# Substitutions in a minibinder against an ATP-binding cassette protein

The target is an ATP-binding cassette domain-containing protein from Actinomycetes.

Target sequence: RTASAVSRTSVRVAGRLEQPMGAALVPGGRVLVTGPNGAGKSTLLRVLAGDLAPTSGSVTVGKDVRVRLVAQETPAWDEERTAAAVFEEHVRRVGADEAGVDDLGRPLPAPTLPSLGLLTAEAADTPVGRLSQGQQARLHLAMVLIERPHVLLLDEPTNHLSPALVDEMTEALQVTEQAVVVVTHDRQMLADLADWPRVELRTDAAAV

Starting binder: MPRTVNNFPPEQQELAEEVFEEINEIVGEGPPLLLIFFFPPNFDEDDLEAFKKFLKEFLEEFKKQFKQ

The predicted pose of the binder on its target:
């Protein structure tokens, strides 16, 4: 509730020492999770999301904090439905009281999928089964964002994105109000986010 | 109340909880702290002392960075 501009409230990660790793996230915090393939990066995100218990270590989530994971694997949607239909049903499921308000306290209109800027209107009218993997990943992100997470966990969010979309994603992550934890191997994103605190996993060190 | 999921020996668990409490005091009233995790994959008796050292250094670094 004390969230402010990201530049003023960014979390600093201590734990880049040679030994066990840890991080603390406050509103607007940023963490890159790095390490070789097989080091447990996706497993760490699932543990942080509460989808798995840690084999060793501890996760503490603040009272009423919403943690949401955009996994590398997309959910199983009804492939015959359009992306817009899946999204609109999800918006209704989340409920109108989470729609947000404008500067005057008036309820904002429910977002449409194209209004989030993650998919074009043409893609939104496409059955999910005909979307590319990148388009399905962006649909998943859109569905997670309307749940208004305090902590957003992103597992390889740039897979299947063009370089231009990687740039757009990277810029969005730098200014978003959510605390963000990102697993990525995309070299452009890693370079652009080089000033983000890092949690580095080693093989076997992060294994369950 | 914060929610904790852990798999530490009791002594290490208590240390992690103490760190959470100190961090919460640093960030002020209420629980603005969103999430803390510690992922210490290599524990034996020597690693317990390394974990204590890590926690102290973590707290000191957090204090410096958060208050800037």
């Amino acid at each position: 509730r004390t969230a402010s501009a990201v530049s003023r409230t960014s979390v600093r990660v201590a734990g880049r020492l040679e030994q066990p790793m840890g991080a603390a996230l406050v509103p607007g915090g940023r963490v890159l999770v790095t390490g070789p393939n097989g080091a447990g990066k996706s497993t760490l995100l699932r543990v942080l999301a509460g989808d798995l218990a840690p084999t060793s270590g501890s996760v503490t989530v603040g009272k009423d904090v919403r943690v949401r994971l955009v996994a590398q694997e997309t959910p199983a949607w009804d492939e015959e439905r359009t992306a817009a239909a899946v999204f609109e049903e999800h918006v209704r499921r989340v409920g109108a009281d989470e729609a947000g308000v404008d500067d005057l306290g008036r309820p904002l209109p429910a977002p449409t999928l194209p209004s989030l800027g993650l998919l074009t209107a043409e893609a939104a009218d496409t059955p999910v089964g005909r979307l590319s993997q990148g388009q399905q990943a962006r649909l998943h992100l859109a569905m997670v964002l309307i749940e208004r997470p305090h902590v957003l966990l992103l597992d390889e969010p740039t897979n299947h994105l063009s370089p231009a979309l990687v740039d757009e994603m990277t810029e969005a992550l730098q200014v978003t109000e959510q605390a963000v934890v990102v697993v990525t191997h995309d070299r452009q994103m890693l370079a652009d986010l080089a000033d983000w605190p890092r949690v580095e996993l080693r093989t076997d060190a992060a294994a369950v | 109340m914060p929610r904790t999921v852990n798999n530490f020996p009791p002594e290490q668990q208590e240390l992690a909880e103490e760190v959470f409490e100190e961090i919460n005091e640093i960030v002020g009233e209420g629980p603005p702290l969103l999430l803390i995790f510690f992922f210490p994959p290599n524990f034996d008796e020597d690693d317990l002392e390394a974990f204590k050292k890590f926690l102290k250094e973590f707290l000191e670094e957090f204090k410096k960075q958060f208050k800037q």

All structures and binding effects described here, however plausible, are computed predictions rather than measurements.

## 1. L34->M

Binder L34, in the second strand, forms backbone hydrogen bonds with target L25 and G62 and lies against L25, V26, P27, V65, H150 and V151. With L34->M, the binder is predicted to end up binding far better, and the substitution is kept.

The pose shifts, and the strand slips by one residue. Binder L33 takes over the old site, while M34 meets target L25, L48 and V151, and binder P40 reaches target L17. Flexible methionine may suit this hydrophobic recess, favoring the new alignment.

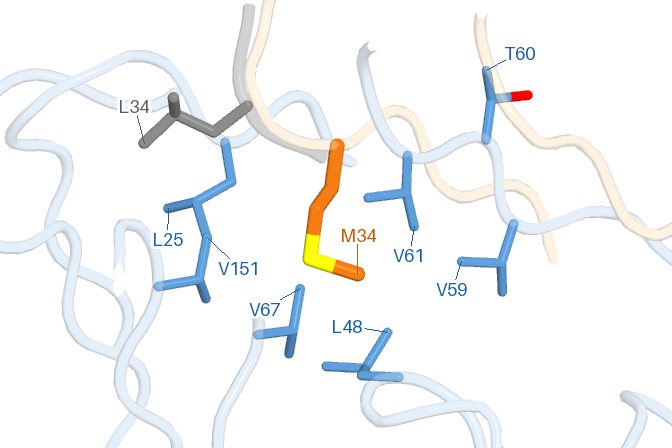
L34->M near target L25, L48 and V151, with the old side chain gray, the new one orange and target residues blue. Here and below, any dashes link polar atoms that lie close in one sampled model; the description keeps to bonds found in a majority of the models.

## 2. L33->F/F37->G/E45->M

Binder L33 occupies the site around target V26, V65 and H150, binder F37 covers target G22, and binder E45 hydrogen-bonds to target S56. Together, the substitutions are predicted to hurt binding and are dropped.

F33 additionally reaches target A179. G37 keeps its backbone bond to target S58 but leaves G22, and M45 has no stable partner. These losses may outweigh the ring's extra reach.

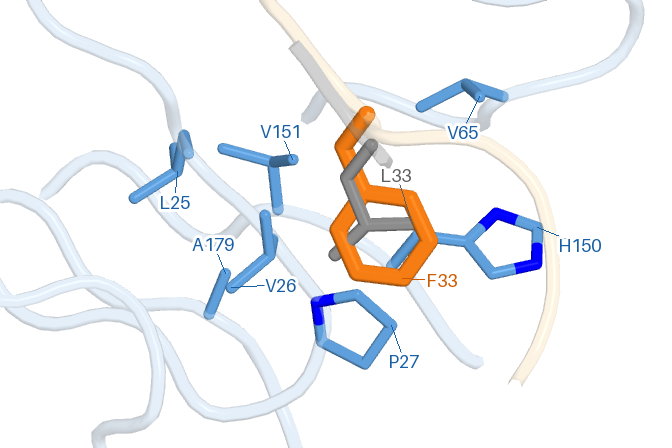
L33->F among target V26, V65, H150 and A179.

## 3. F62->Y

Binder F62, in the second helix, rests on target A5, A24 and V26. The F62->Y variant should bind far less avidly than the best design so far, according to the prediction, and is discarded.

No reliable bound arrangement emerges. Tyrosine adds only a hydroxyl, which probably lacks room or a hydrogen-bond partner on this nonpolar patch.

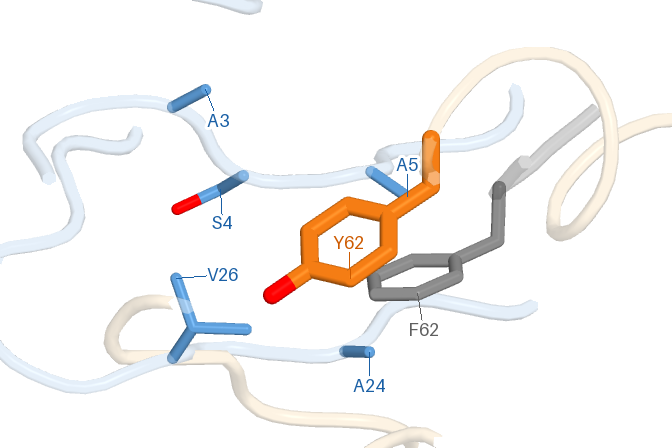
F62->Y overlaid on the earlier pose, near target A5, A24 and V26.

## 4. N7->R/F62->T

Binder N7, in a loop, grazes target G57, while binder F62 covers target A5, A24 and V26. The predicted consequence of N7->R/F62->T is that binding worsens greatly, so neither is kept.

The variant cannot be placed with confidence. Small, polar threonine is plausibly a poor replacement for the phenyl ring, although the arginine may also contribute.

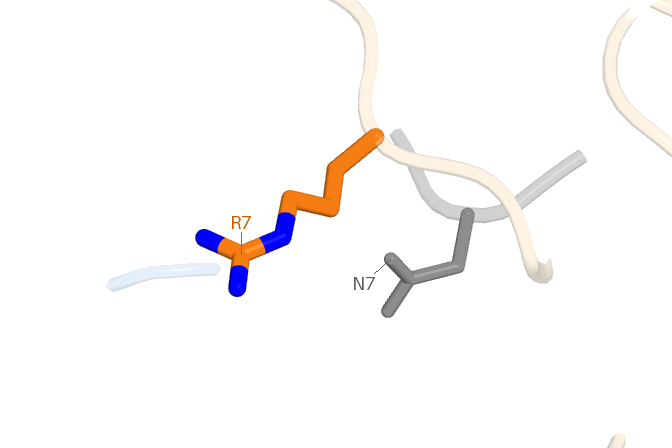
N7->R overlaid on the earlier pose, with no target residue close enough to draw.

## 5. M34->E/P40->L/E45->Y

Binder M34 contacts target L25, L48 and V151, binder P40 lies along target L17 to P20, and binder E45 bonds to target S56. Modelling indicates severely impaired binding, and the set is dropped.

The bound position becomes uncertain. Burying a glutamate among hydrophobic side chains is a likely cause, but its effect cannot be separated from those of the loop substitutions.

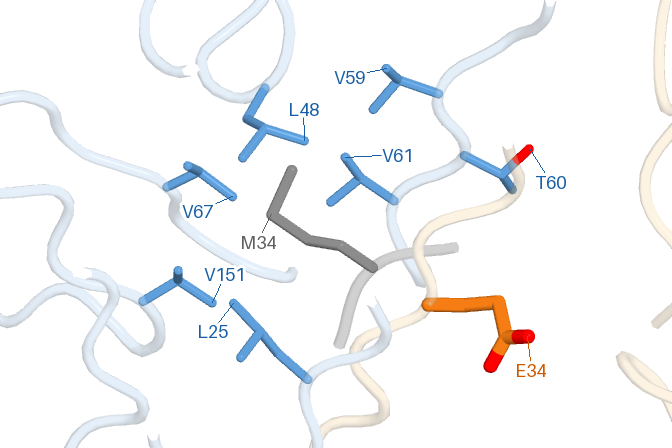
M34->E beside target L25, L48, V59 and V151.

## 6. N6->S/L33->H

Binder N6, in the first strand, touches target S58, and binder L33 sits against target V26, P27, V65, H150 and V151. The predicted grip of this variant tightens, and it becomes the best design so far.

Both new residues preserve the old contacts, while binder F39 trades contact with target G57 for a further hydrogen bond to S56. Histidine may suit a partly exposed site, but the contacts do not reveal which substitution helps.

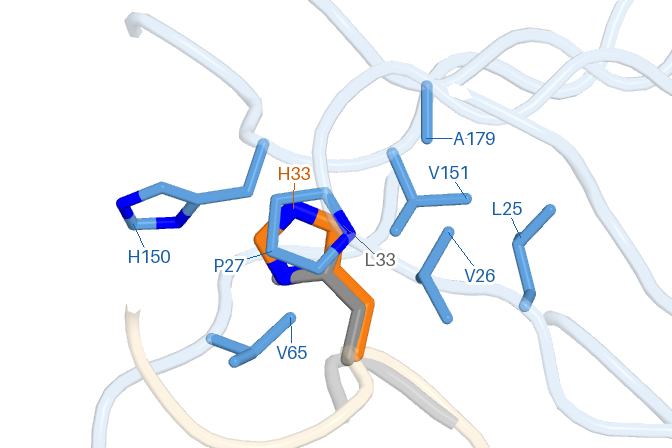
L33->H among target V26, P27, V65 and H150.

## 7. P31->K/E61->D

Binder P31, in a loop, brushes target P27, and binder E61, in the second helix, just reaches target R8. As for this pair, the binder ends up with weaker predicted binding, and neither is retained.

K31 stays peripheral, while D61 forms a salt bridge with target R8. An exposed ion pair may be worth little, and aspartate generally supports a helix less well than glutamate, but the cause is unresolved.

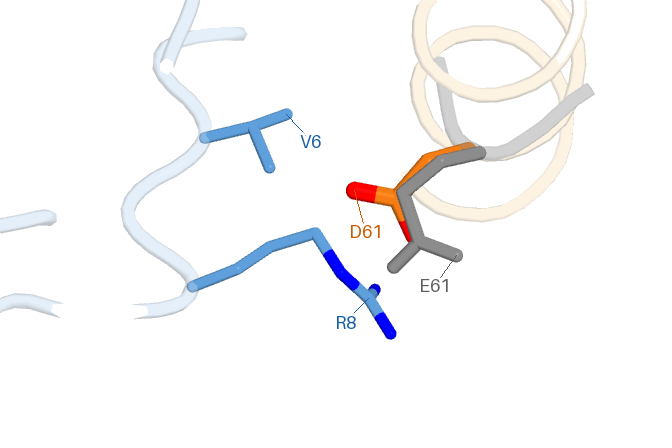
E61->D near target V6 and R8.

## 8. Q65->K

Binder Q65, late in the second helix, leans on target V6. Lysine here is predicted to hurt binding greatly and is not adopted.

K65 makes no lasting contact. Elsewhere, binder E45 loses its bond to target S56, and binder F58 moves from target G22 toward A24. The penalty may reflect this wider rearrangement more than the charge itself.

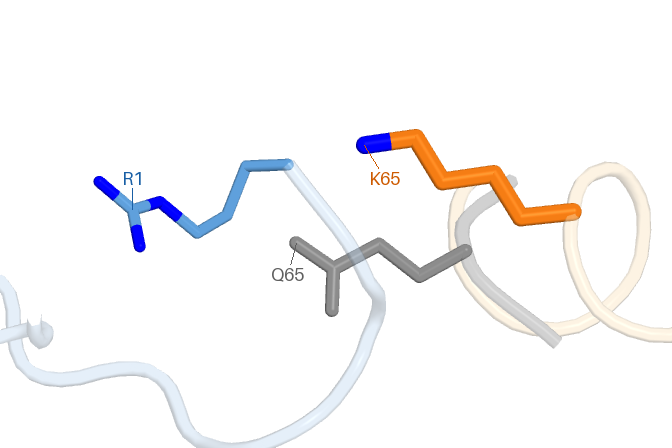
Q65->K near target R1, with the old binder overlaid on the new pose.

## 9. P31->K/F66->Y

Binder P31 lightly touches target P27, and binder F66, in the second helix, has no regular partner. The variant is expected to bind less avidly than the best design so far and is set aside.

Y66 now meets target T2, and K31 remains marginal. Binder N7 loses its backbone bond to target G57, which may cost more than the new contacts return.

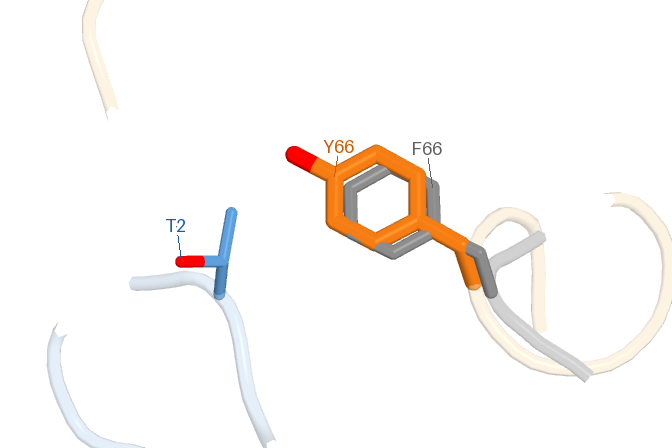
F66->Y beside target T2.

## 10. F20->W/F39->V/L55->A

Binder F20, in the first helix, covers target T60 and G62. Binder F39 touches target P20 and bonds through its backbone to S56, whereas binder L55 has no persistent target contact. The computed consequence is that binding worsens sharply, and the set is rejected.

No dependable complex is obtained. L55 may support the binder's own core, where alanine would leave a cavity, though the substitutions are not tested separately.

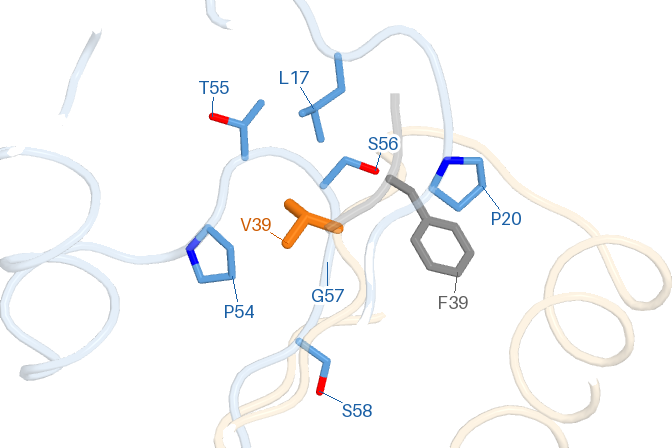
F39->V overlaid on the earlier pose, near target P20 and S56.

## 11. I36->V

Binder I36, in the second strand, pairs its backbone with target A23 and touches L48. The model output for I36->V is greatly impaired binding, so isoleucine stays.

V36 keeps these contacts and adds target V59, while binder M34 moves from target L25 and V151 toward V59. Disturbed neighboring packing may matter, but the local contacts do not explain so large an effect.

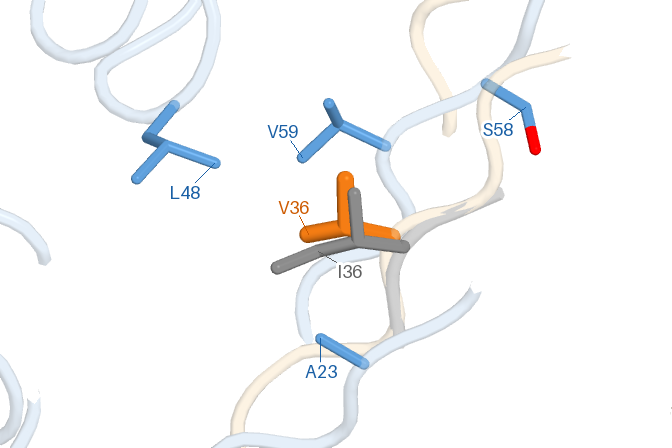
I36->V near target A23, L48 and V59.

## 12. M1->G

Binder M1, at the chain's start, only skims target K63. The modelled grip of the M1->G variant loosens, and methionine is retained.

G1 is similarly marginal. Further away, binder F43 leaves target P20 and binder E45 loses its bond to target S56, while other contacts form. No clear local explanation emerges.

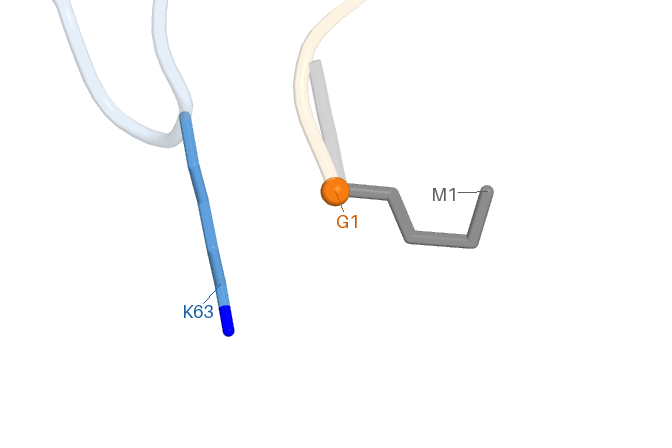
M1->G beside target K63.

## 13. V5->I/P31->K/I36->A

Binder V5, in the first strand, touches target A53 and pairs with V59. Binder P31 grazes target P27, and binder I36 contacts target L48. With these substitutions the binder is predicted to end up binding better, and all are carried forward.

I5 extends to target G50, K31 remains peripheral, and A36 leaves target L48 but keeps its backbone bond to A23. Binder P32 takes over target P27 and V65 from binder H33. The larger I5 may fill spare room, but credit cannot be assigned. Despite the I36->V result, position 36 accepts a small residue in this combination.

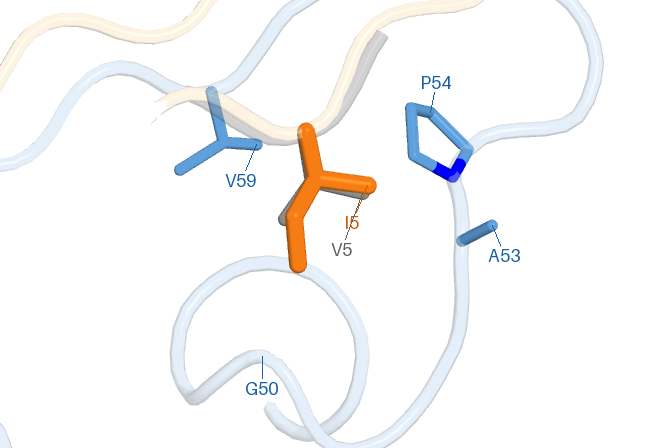
V5->I near target G50, A53, P54 and V59.

## 14. L35->I/P40->F/F66->K

Binder L35 touches target A24 and pairs with T60, binder P40 follows target L17 to P20, and binder F66 brushes target R1 and T2. This combination is predicted to hurt binding severely and is dropped.

I35 keeps the same contacts, F40 loses target L17, and K66 disengages. Binder N7 also loses a hydrogen bond to target G57. Replacing rigid proline may unsettle its loop, consistent with variant 5, although neither variant isolates that change.

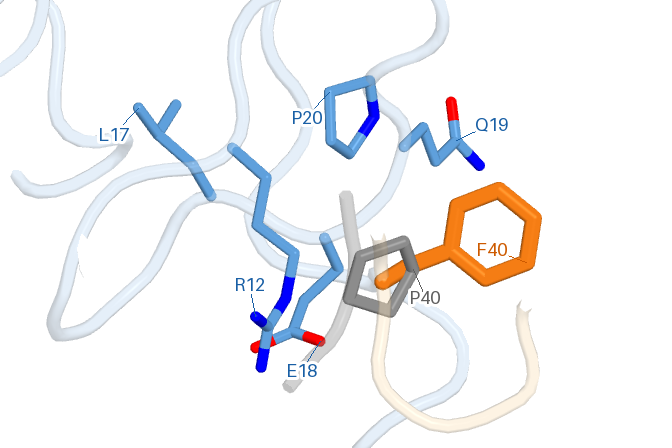
P40->F beside target L17, E18, Q19 and P20.

## 15. Q13->R/F39->Y

Binder Q13, in the first helix, hydrogen-bonds to target S58, and binder F39 engages target P20 and S56. The variant is expected to bind far less avidly than the best design so far and is discarded.

Y39 reproduces the old contacts, but R13 finds no stable partner. The lost hydrogen bond is a plausible cause, though a cost from the tyrosine hydroxyl cannot be excluded.

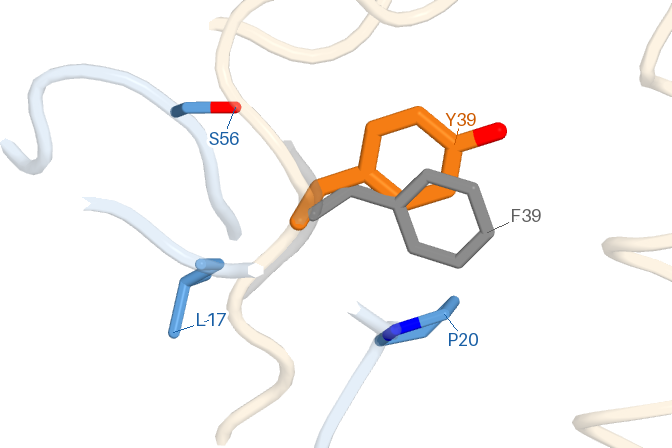
F39->Y near target L17, P20 and S56.

## 16. F8->L/F20->W/F39->V

Binder F8 lies over target G57 and S58, binder F20 over target T60 and G62, and binder F39 against target P20. Here the predicted consequence is that binding improves, and all three substitutions are kept.

L8 and W20 retain their partners, V39 also nestles against target S56, and binder H33 regains target L25, P27 and V65. F20->W and F39->V also occur in variant 10, which casts suspicion on L55->A there, although the designs differ elsewhere too.

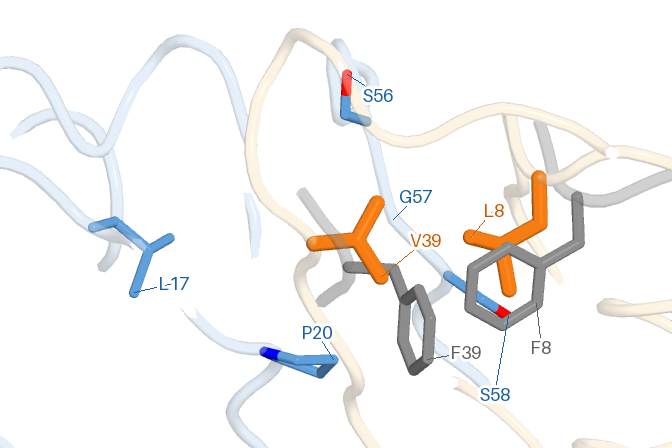
F39->V and F8->L near target P20, S56, G57 and S58.

## 17. P41->E/E61->D/Q65->K

Binder P41, in a loop, skims target R16 and S56, binder E61 now has no consistent partner, and binder Q65 touches target V6. The predicted grip neither tightens nor loosens appreciably, so the design is left unchanged.

E41 and K65 only graze target S56 and S4, respectively, and D61 remains unengaged. The contrast with variants 7 and 8 suggests that effects at these helix positions depend on the surrounding sequence.

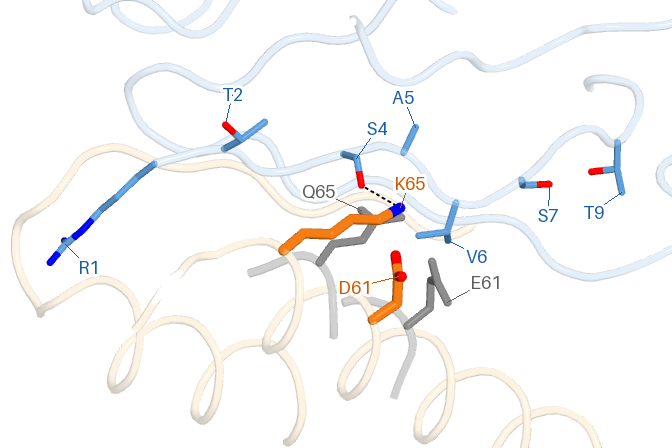
Q65->K and E61->D near target S4, A5 and V6.

## 18. P41->E

Binder P41 sits at the fringe of target R16 and S56. As for P41->E alone, the binder is predicted to bind about as well as before, and proline stays.

E41 lightly touches target G15, T55 and S56, while binder P32 again replaces H33 against target V65. Position 41 is probably exposed enough to tolerate a charge.

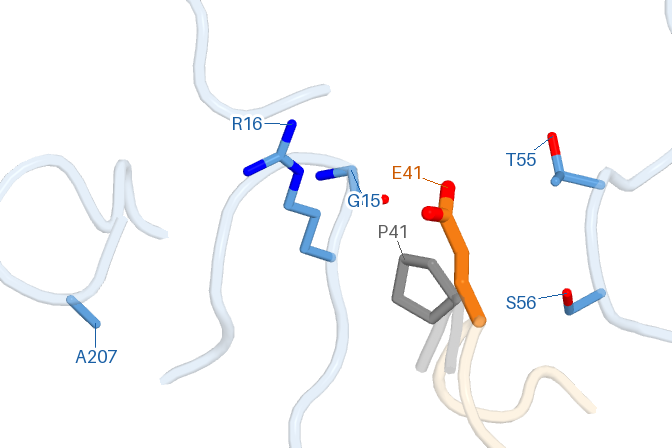
P41->E near target G15, R16, T55 and S56.

## The resulting design and what the predictions favor

The best design overall is variant 16, which carries V5->I/N6->S/F8->L/F20->W/P31->K/L33->H/L34->M/I36->A/F39->V. It is predicted to bind far better than the starting binder, with a confidently modelled interface.

Final sequence: MPRTISNLPPEQQELAEEVWEEINEIVGEGKPHMLAFFVPPNFDEDDLEAFKKFLKEFLEEFKKQFKQ

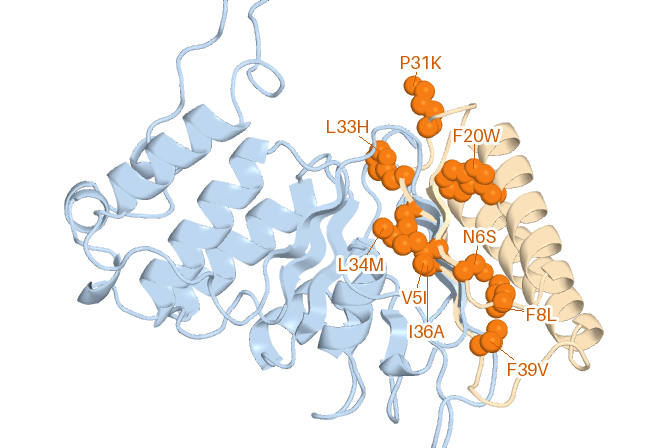
The final complex, with the target pale blue, the binder pale orange and side chains that differ from the start as orange spheres.

The predictions favor a binder that pairs its backbone with the target's strands. Binder R3, I5 and N7 follow target V61, V59 and G57, while binder residues 33 to 39 run between target M21 to L25 and S56 to G62.

Hydrophobic side chains complete this framework. Methionine at binder position 34, the only single substitution with a predicted gain, meets target L25, L48, V59 and V67. Binder F38, never varied, sits among target M21, L44, V47 and L48. Binder F54, F58 and F62 lie along target P20 to V26, with a nonpolar ring preferred at 62. In combination, the predictions also favor histidine at binder position 33, aliphatic residues at 5, 8 and 39, and a large aromatic at 20.

The clearest changes to avoid are F62->Y and, in the backgrounds where they are tested alone, I36->V, Q65->K and M1->G. Combined variants argue more tentatively against a charge at 34, glycine at 37, and replacing the binder's hydrogen-bonding Q13, rigid P40 or hydrophobic L55. A new peripheral contact, even a salt bridge, does not by itself ensure better predicted binding.